Scientist: What is the target?

Colleague: A DUF2190 domain-containing protein from Mycobacteriales, possibly just one domain of it. Its site is mostly small strand and loop residues, with charges at Asp63, Asp65, Lys48 and Lys101.

Scientist: The target sequence is MTIGFKNPARDRYNDGSDITAQATAAVVGKTFATIAGDLTAEGLPTVKTAATGGNTVGVVKYDADAGEKVGVARGSSRVITVTAGGAITAGDEVAVGAGGKAVKAAEGAVVVGYSFNTVAAGADALVSLNR

The starting 82-residue minibinder, which carries every mutation, is HSMKDYLKEAKEIYEKVLKDDSIDVNDALYELKMVIKKTGKKDFARRNSLLIKSIVDGNASKDDKLALMKEIIEEMEVLAAQ

A model of the two together, with the target as the first chain:
């Protein structure tokens, strides 16, 4: 209820919910996505695979081709599987690796979460998201 | 052929593209995709083939493409050690 407030901010999505986005290029489940451009005509965010070391909008929940809708998991209460791009130790801070995989964050990296588990490259890291 | 043989092929593709700027990194990614499919490791091959498609379709930088090749090779090293 925002009637009577000046310049109110409004929620676009429910808290804790996945968002539905449209992929602008093929995306792979259990990888980080980033915003690709403006909203679609239907009002959906657009996403593509996040760049190494870059920011992320969240984790792609399943595979999708370009033009398809895809669920993106986000929120600081989320722990979700992300494919590891290299060895990660439980408690490591996580950054975006190549192909949107999770990697151990180097000093000074853009940290997007931390890992609950220890995994080798190619295994699923349980990443507690910070966004 | 063994997983170690495929790992050697993958490393050769990667090293060639690192040493020779005239090689199109997309062509190298395509060659790597063919190598990983030959491994017969279905989950590994499916995921990484889709990642290669994603990074090429998304017009990722050359550096990101090289980093993906390196990460695929690292996963192959883990598989070869099993």
């Amino acid at each position: 209820m925002t009637i009577g407030f000046k310049n109110p901010a409004r929620d676009r999505y429910n808290d804790g919910s996945d968002i539905t986005a449209q992929a602008t290029a093929a995306v792979v489940g259990k990888t980080f996505a980033t915003i690709a451009g403006d909203l679609t005509a239907e009002g959906l965010p657009t996403v593509k695979t996040a760049a190494t070391g870059g920011n992320t909008v969240g984790v792609v929940k399943y595979d999708a081709d370009a033009g398809e809708k895809v669920g993106v998991a986000r929120g600081s209460s989320r722990v979700i599987t992300v494919t590891a791009g290299g060895a990660i130790t439980a408690g490591d801070e996580v950054a975006v690796g190549a192909g949107g995989k999770a990697v151990k964050a180097a000093e000074g990296a853009v940290v997007v979460g931390y890992s609950f588990n220890t995994v080798a490259a190619g295994a699923d890291a349980l990443v507690s998201l910070n966004r | 052929h063994s997983m170690k043989d495929y790992l050697k092929e993958a490393k050769e593709i990667y090293e060639k593209v690192l040493k020779d700027d005239s090689i199109d990194v997309n062509d190298a990614l395509y060659e790597l995709k063919m190598v990983i499919k030959k491994t017969g490791k279905k989950d590994f091959a499916r995921r990484n083939s889709l990642l290669i498609k994603s990074i090429v379709d998304g017009n990722a930088s050359k550096d990101d493409k090289l980093a993906l090749m390196k990460e695929i090779i690292e996963e192959m090293e883990v598989l070869a050690a099993q």

Colleague: It meets the target through helix 3 and helix 4. All structures and outcomes here are predictions, with no affinity measurements behind them.

Scientist: Is it true that p.Asp64Glu + p.Glu71Gln would leave binding unaffected?

Colleague: No, predicted binding rises sharply. In helix 4, the longer Glu64 keeps the hydrogen bond to target Thr52 and also reaches its backbone and Ala51. Gln71 trades a backbone bond with target Ala98 for a bond to Lys101, while binder Leu68 leaves Ala98. Either mutation could drive the gain, and both enter the parent sequence.

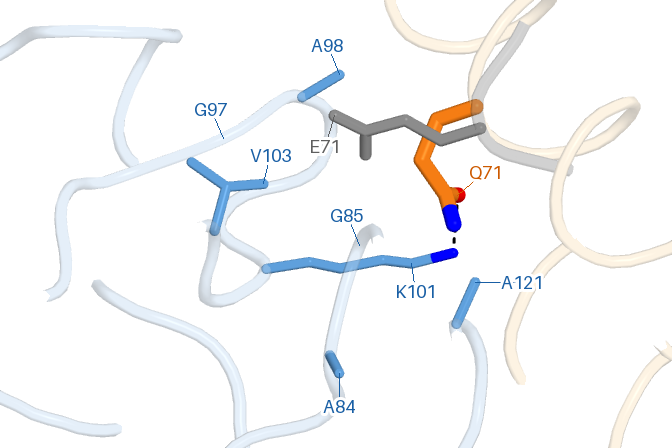
Position 71 is shown for p.Glu71Gln near target Gly85, Ala98 and Lys101, with the old side chain gray, the new orange and the target blue. Dashes in these pictures mark polar contacts in a single prediction; a bond that most other predictions lack is treated as absent in the text.

Scientist: Is p.Leu51Asn + p.Ser54Met a gain-of-affinity pair?

Colleague: No, predicted affinity falls steeply, with no reliable pose. In helix 3, Leu51 rests against target Val28 and Gly99, and Ser54 hydrogen-bonds to Thr49 and the Ala26 backbone. Asparagine may be too short, and methionine is bulkier and lacks the hydroxyl.

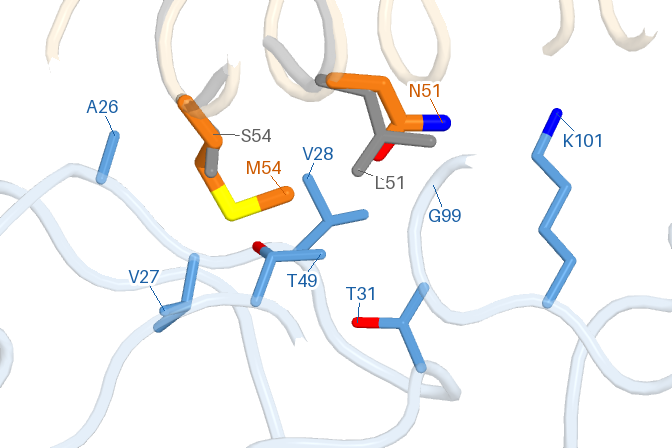
Overlaid on the earlier pose, p.Leu51Asn + p.Ser54Met appears near target Ala26, Val28 and Thr49.

Scientist: Is binding lower or higher after p.Leu50Phe + p.Val78Ala?

Colleague: Much lower in the prediction, and the docking is uncertain. Leu50 lies against target Val28 and Asp63, where a ring might not fit. Alanine at 78 probably shortens the reach to target Ala120.

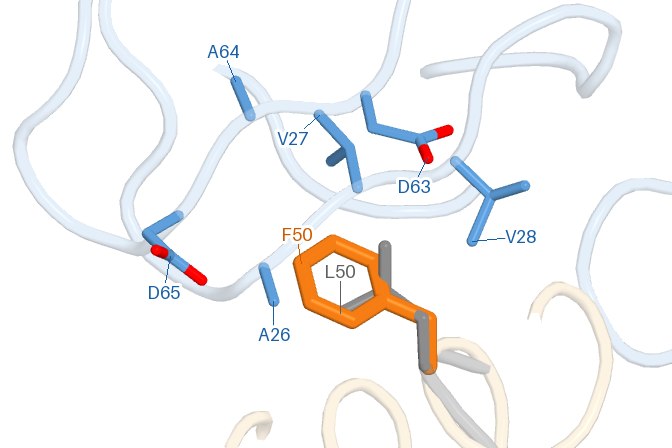
The view shows p.Leu50Phe beside target Val28 and Asp63.

Scientist: Choose one label for p.Leu51Gln + p.Asp57Glu + p.Gly58Glu: beneficial, detrimental, or neutral.

Colleague: Strongly beneficial, as modelled. Gln51 keeps leucine's contacts with target Val28 and Gly99, touches Lys101 and hydrogen-bonds to the Gly99 backbone. Asp57 only grazes target Ala25, whereas Glu57 bonds to the Ala26 backbone. Glu58 brushes target Ala25, Lys48 and Thr49. Binder Glu74 gains contact with target Ala121, though Glu64 fits less snugly against Thr52. Longer polar side chains seem to suit this exposed backbone, but the credit is shared. All three join the parent sequence.

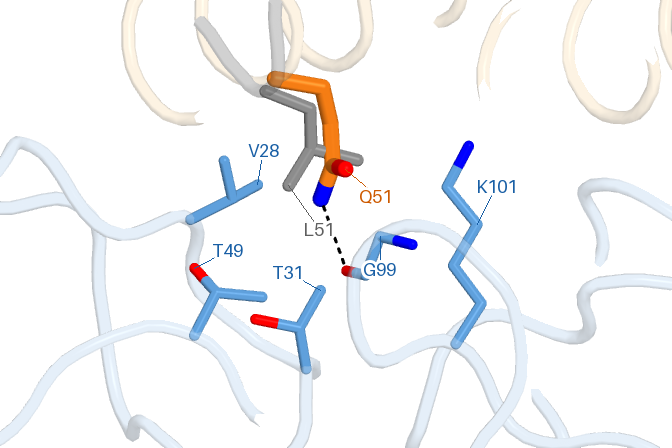
Here p.Leu51Gln is drawn with target Val28, Gly99 and Lys101.

Scientist: Is p.Lys16Glu + p.Glu58Gln a stronger binder than the parent sequence, or a weaker one?

Colleague: A far weaker one by prediction, with no trustworthy placement. Lys16, in helix 1, has no steady target contact, and Glu58 only slight ones, so contacts explain little. Losing a negative charge near target Lys48 might matter, as might disturbing the binder's fold.

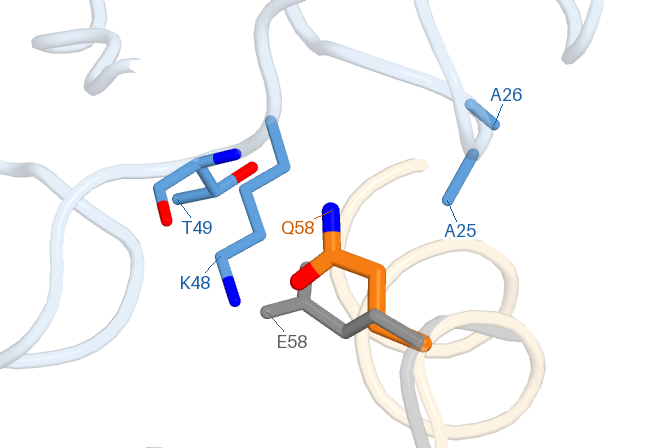
Superposed on the earlier pose, p.Glu58Gln is seen near target Ala25, Lys48 and Thr49.

Scientist: True or false: p.Asn48Thr + p.Glu58Arg makes the binder weaker.

Colleague: True, it is predicted to be much weaker and finds no convincing pose. Binder Asn48 hydrogen-bonds to target Lys101, which the shorter threonine may not reach. Arg58 would bring positive charge toward target Lys48.

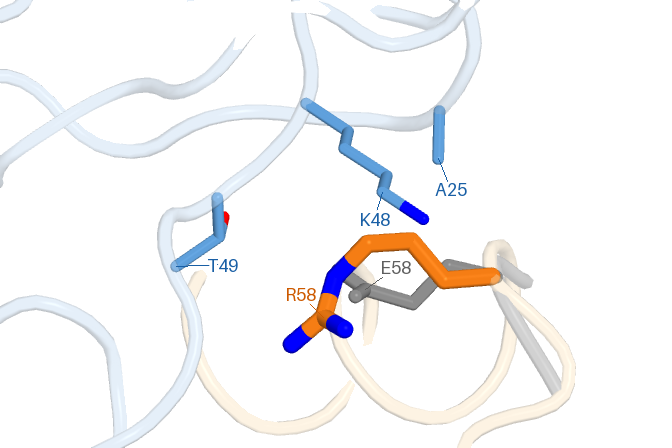
Target Ala25, Lys48 and Thr49 accompany p.Glu58Arg, placed on the earlier pose.

Scientist: Would p.Ser54Gly + p.Gln71Asn leave binding unaffected?

Colleague: Yes, predicted binding is essentially the same. Gly54 gives up serine's bonds to target Ala26 and Thr49. Asn71 keeps the amide bonds that Gln71 now makes to target Lys101 and the Gly85 backbone, but loses Ala98. Binder Arg47, Leu50 and Glu64 gain contacts while Gln51, Glu74 and Glu75 shed some, perhaps evening things out. The parent sequence stays.

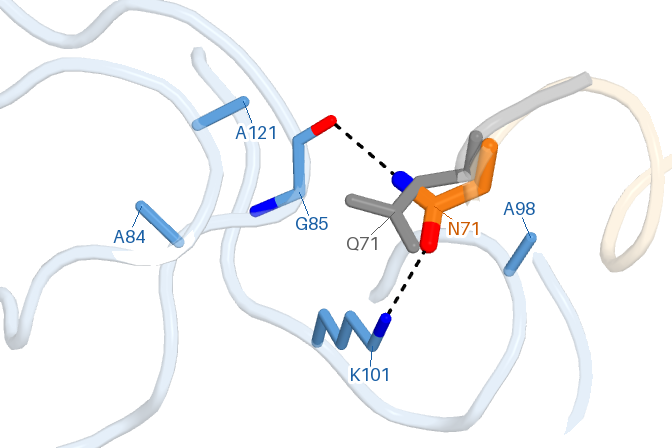
This close-up shows p.Gln71Asn with target Gly85, Ala98 and Lys101.

Scientist: Does p.Leu50Phe + p.Lys53Thr gain affinity?

Colleague: No, computed affinity drops heavily and the pose is unresolved. Lys53 lies along target Ala26 and forms a salt bridge with Asp65, which threonine cannot do. Phe50 is in a second losing variant, hinting at crowding near target Val28, though it never appears alone.

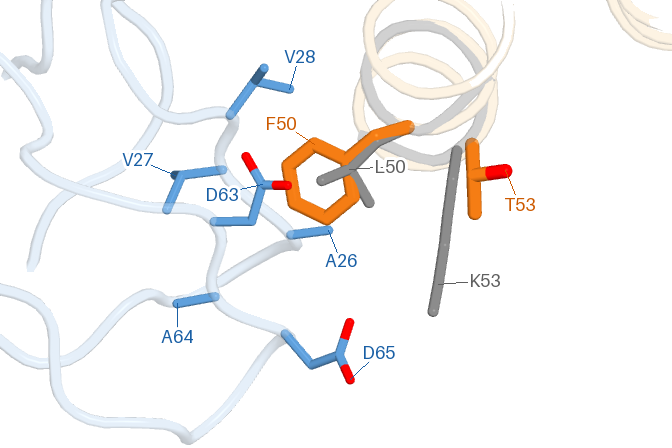
Set on the earlier pose, p.Leu50Phe + p.Lys53Thr is shown by target Val28, Asp63 and Asp65.

Scientist: Is binding lower or higher with p.Arg47Lys + p.Glu64Arg + p.Glu75Asp?

Colleague: Predicted to be far lower, without a dependable pose. Lys47 would keep arginine's like charge near target Lys101. Arg64 replaces the carboxylate that bonds to target Thr52. Glu75 bridges to target Lys101 and touches Ala121 and Gly122, a span aspartate may be too short for.

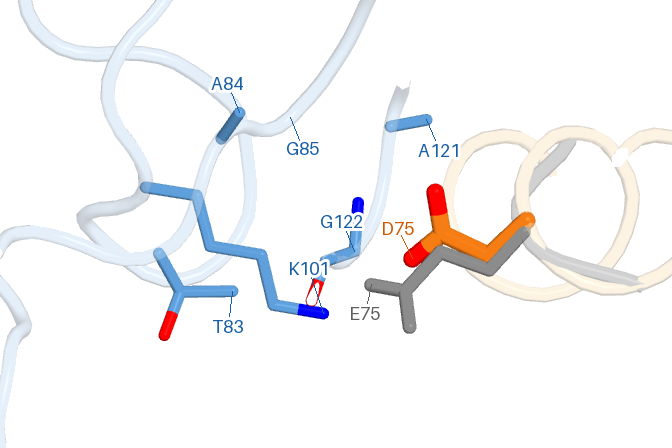
Mapped onto the earlier pose, p.Glu75Asp appears with target Lys101, Ala121 and Gly122.

Scientist: Is p.Lys53Leu + p.Glu74Leu + p.Glu75Phe beneficial, detrimental, or neutral?

Colleague: Severely detrimental in the model, which cannot place the binder with assurance. Hydrophobic side chains at 53 and 75 cannot form the salt bridges to target Asp65 and Lys101. Leu74 might still touch target Ala121, but that seems poor compensation.

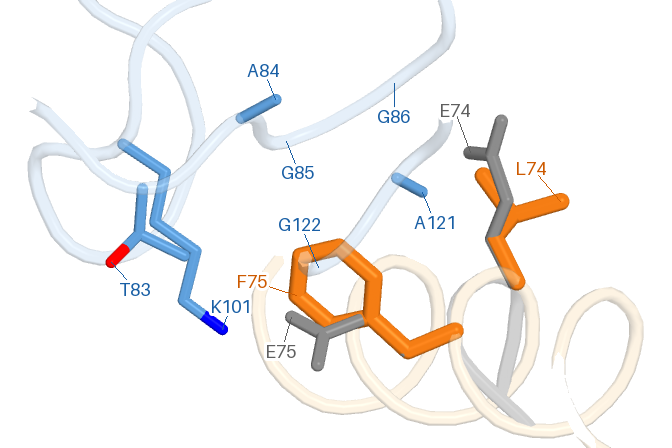
Target Lys101, Ala121 and Gly122 are drawn with p.Glu74Leu + p.Glu75Phe, overlaid on the earlier pose.

Scientist: Which describes p.Gln51Asn + p.Glu64Ala + p.Glu74Arg: stronger or weaker than the parent sequence?

Colleague: Much weaker, by prediction, with no settled pose. Asn51 may fall short of target Val28 and Gly99, which both leucine and glutamine reach. Ala64 has no side-chain group to bond with target Thr52, and Arg74 reverses the charge beside Ala121.

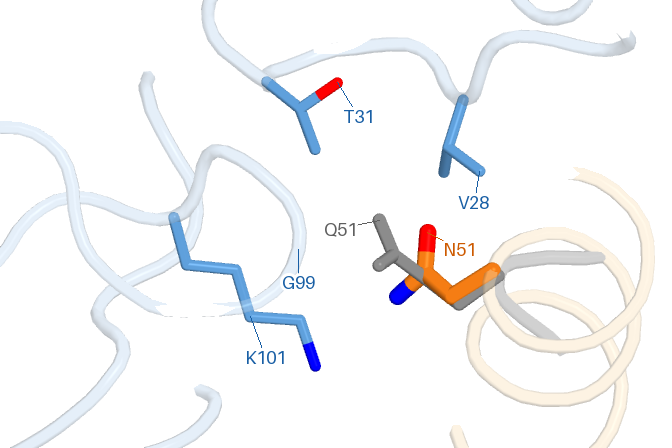
The earlier pose provides the frame for p.Gln51Asn, near target Val28, Gly99 and Lys101.

Scientist: True or false: p.Glu58Gly + p.Gln71Glu weakens binding.

Colleague: True, predicted binding weakens greatly and the placement is doubtful. Both restore starting residues. Gly58 removes the acid near target Lys48 and is a poor helix former. Glu71 could attract target Lys101 but lacks the amide's hydrogen-bond donor, which may matter beside the Gly85 backbone. Both residues occur in earlier docked designs, so context probably counts.

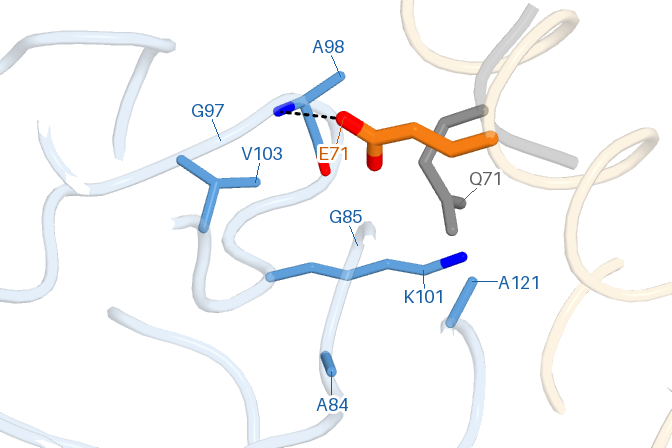
Target Gly85, Ala98 and Lys101 surround p.Gln71Glu in this view.

Scientist: Is it true that p.Glu58Leu + p.Glu64Lys leaves binding unchanged?

Colleague: No, it is expected to drop sharply, and no clear pose emerges. Leu58 offers no charge to target Lys48. Lys64 cannot accept hydrogen bonds from target Thr52 as glutamate can, a plausible cost.

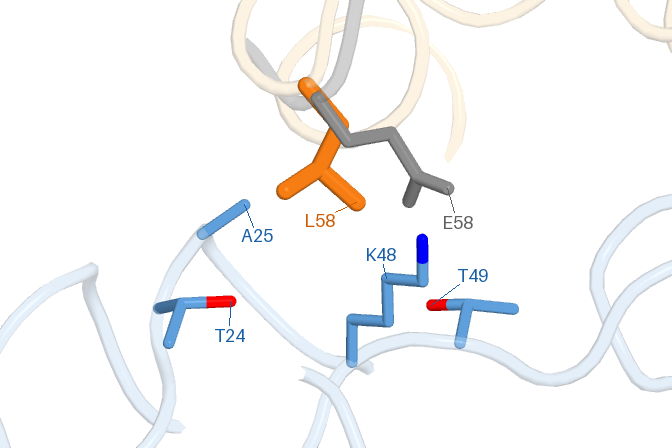
Laid over the earlier pose, p.Glu58Leu is shown near target Ala25, Lys48 and Thr49.

Scientist: Is p.Gln71Tyr + p.Glu74Arg a gain in affinity?

Colleague: No, it greatly reduces predicted affinity, and the binder shifts position. Neither new residue holds a steady target contact. Gln71's bonds to target Gly85 and Lys101 vanish, as do Glu74's contact with Ala121 and the contacts of binder Gln51 and Glu75 with Lys101. Tyrosine may be too large where both amides fit, though Arg74 could contribute.

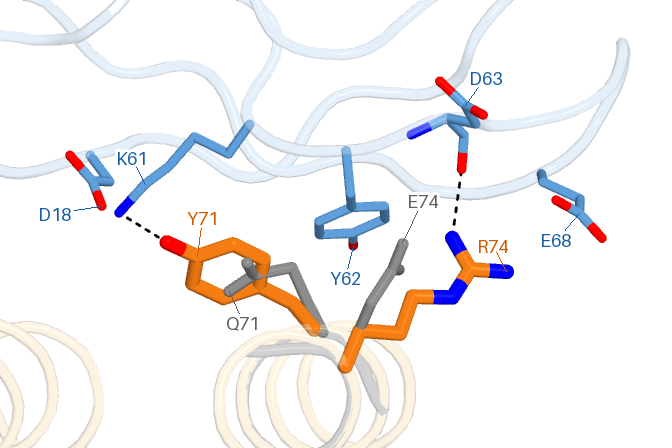
With the old binder laid onto the new pose, p.Gln71Tyr + p.Glu74Arg is shown with target Lys61, Tyr62 and Asp63.

Scientist: After p.Arg47Ile + p.Leu50Glu, is binding lower or higher?

Colleague: Far lower as computed, with an unreliable pose. Ile47 would remove a like charge near target Lys101, which sounds helpful. But Glu50 puts an acid where leucine touches target Val28 and Asp63, probably losing hydrophobic contact and adding repulsion.

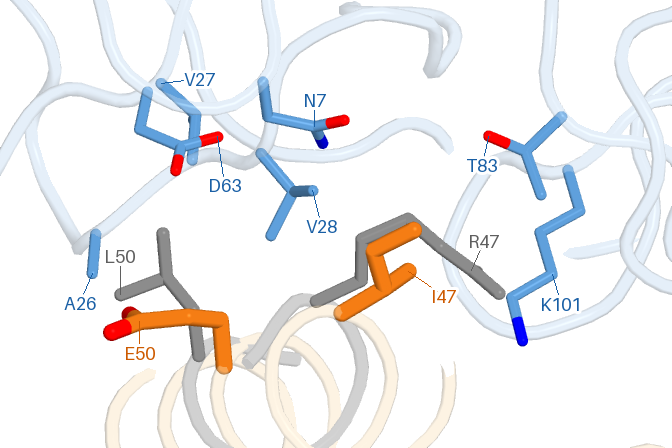
The close-up places p.Arg47Ile + p.Leu50Glu among target Val28, Asp63 and Lys101.

Scientist: Which label fits p.Arg47Ala + p.Glu58Leu + p.Glu75Tyr: beneficial, detrimental, or neutral?

Colleague: Detrimental, by a wide predicted margin, with no credible docking. Ala47 removes the like charge near target Lys101, but Tyr75 forfeits the salt bridge to it, and Leu58 removes the acid near target Lys48. Those losses may outweigh any relief.

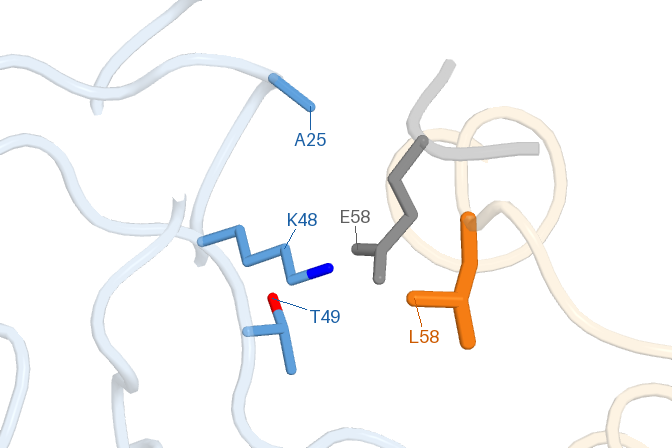
On the earlier pose, p.Glu58Leu is drawn beside target Ala25, Lys48 and Thr49.

Scientist: Which design is best overall?

Colleague: The one from round four, carrying p.Leu51Gln + p.Asp57Glu + p.Gly58Glu + p.Asp64Glu + p.Glu71Gln. It is predicted to bind far better than the start, with a confidently modelled interface.

Its sequence is HSMKDYLKEAKEIYEKVLKDDSIDVNDALYELKMVIKKTGKKDFARRNSLQIKSIVEENASKDEKLALMKQIIEEMEVLAAQ

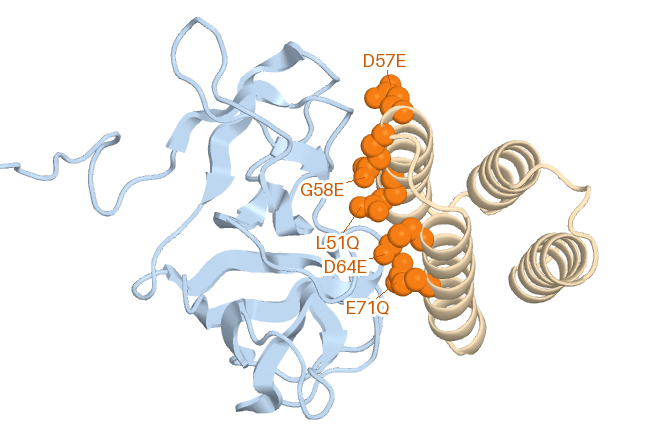
The whole final complex shows the target in pale blue, the binder in pale orange and the side chains changed from the start as orange spheres.

Scientist: So what does this target want from a binder?

Colleague: The predictions favor polar side chains that reach its backbone and meet its charges, though no mutation is tested alone. Around target Lys101, that means binder Asn48, Gln51, an amide at 71 and Glu75. Gln51 and Glu57 bond to the target backbone at Gly99 and Ala26, and Glu64 holds Thr52. Binder Arg46 and Lys53 pair with target Asp63 and Asp65. Leu50 and Val78 supply modest hydrophobic contact at target Val28 and Ala120, with Glu74 against Ala121. Position 54 seems to need a small residue, and Glu58 looks worth keeping despite its light contacts.

The predictions argue against aromatic rings at 50, 71 or 75, an acid at 50, shorter side chains at 51 or 75, positive charge at 58, 64 or 74, and trading salt bridges for hydrophobic bulk.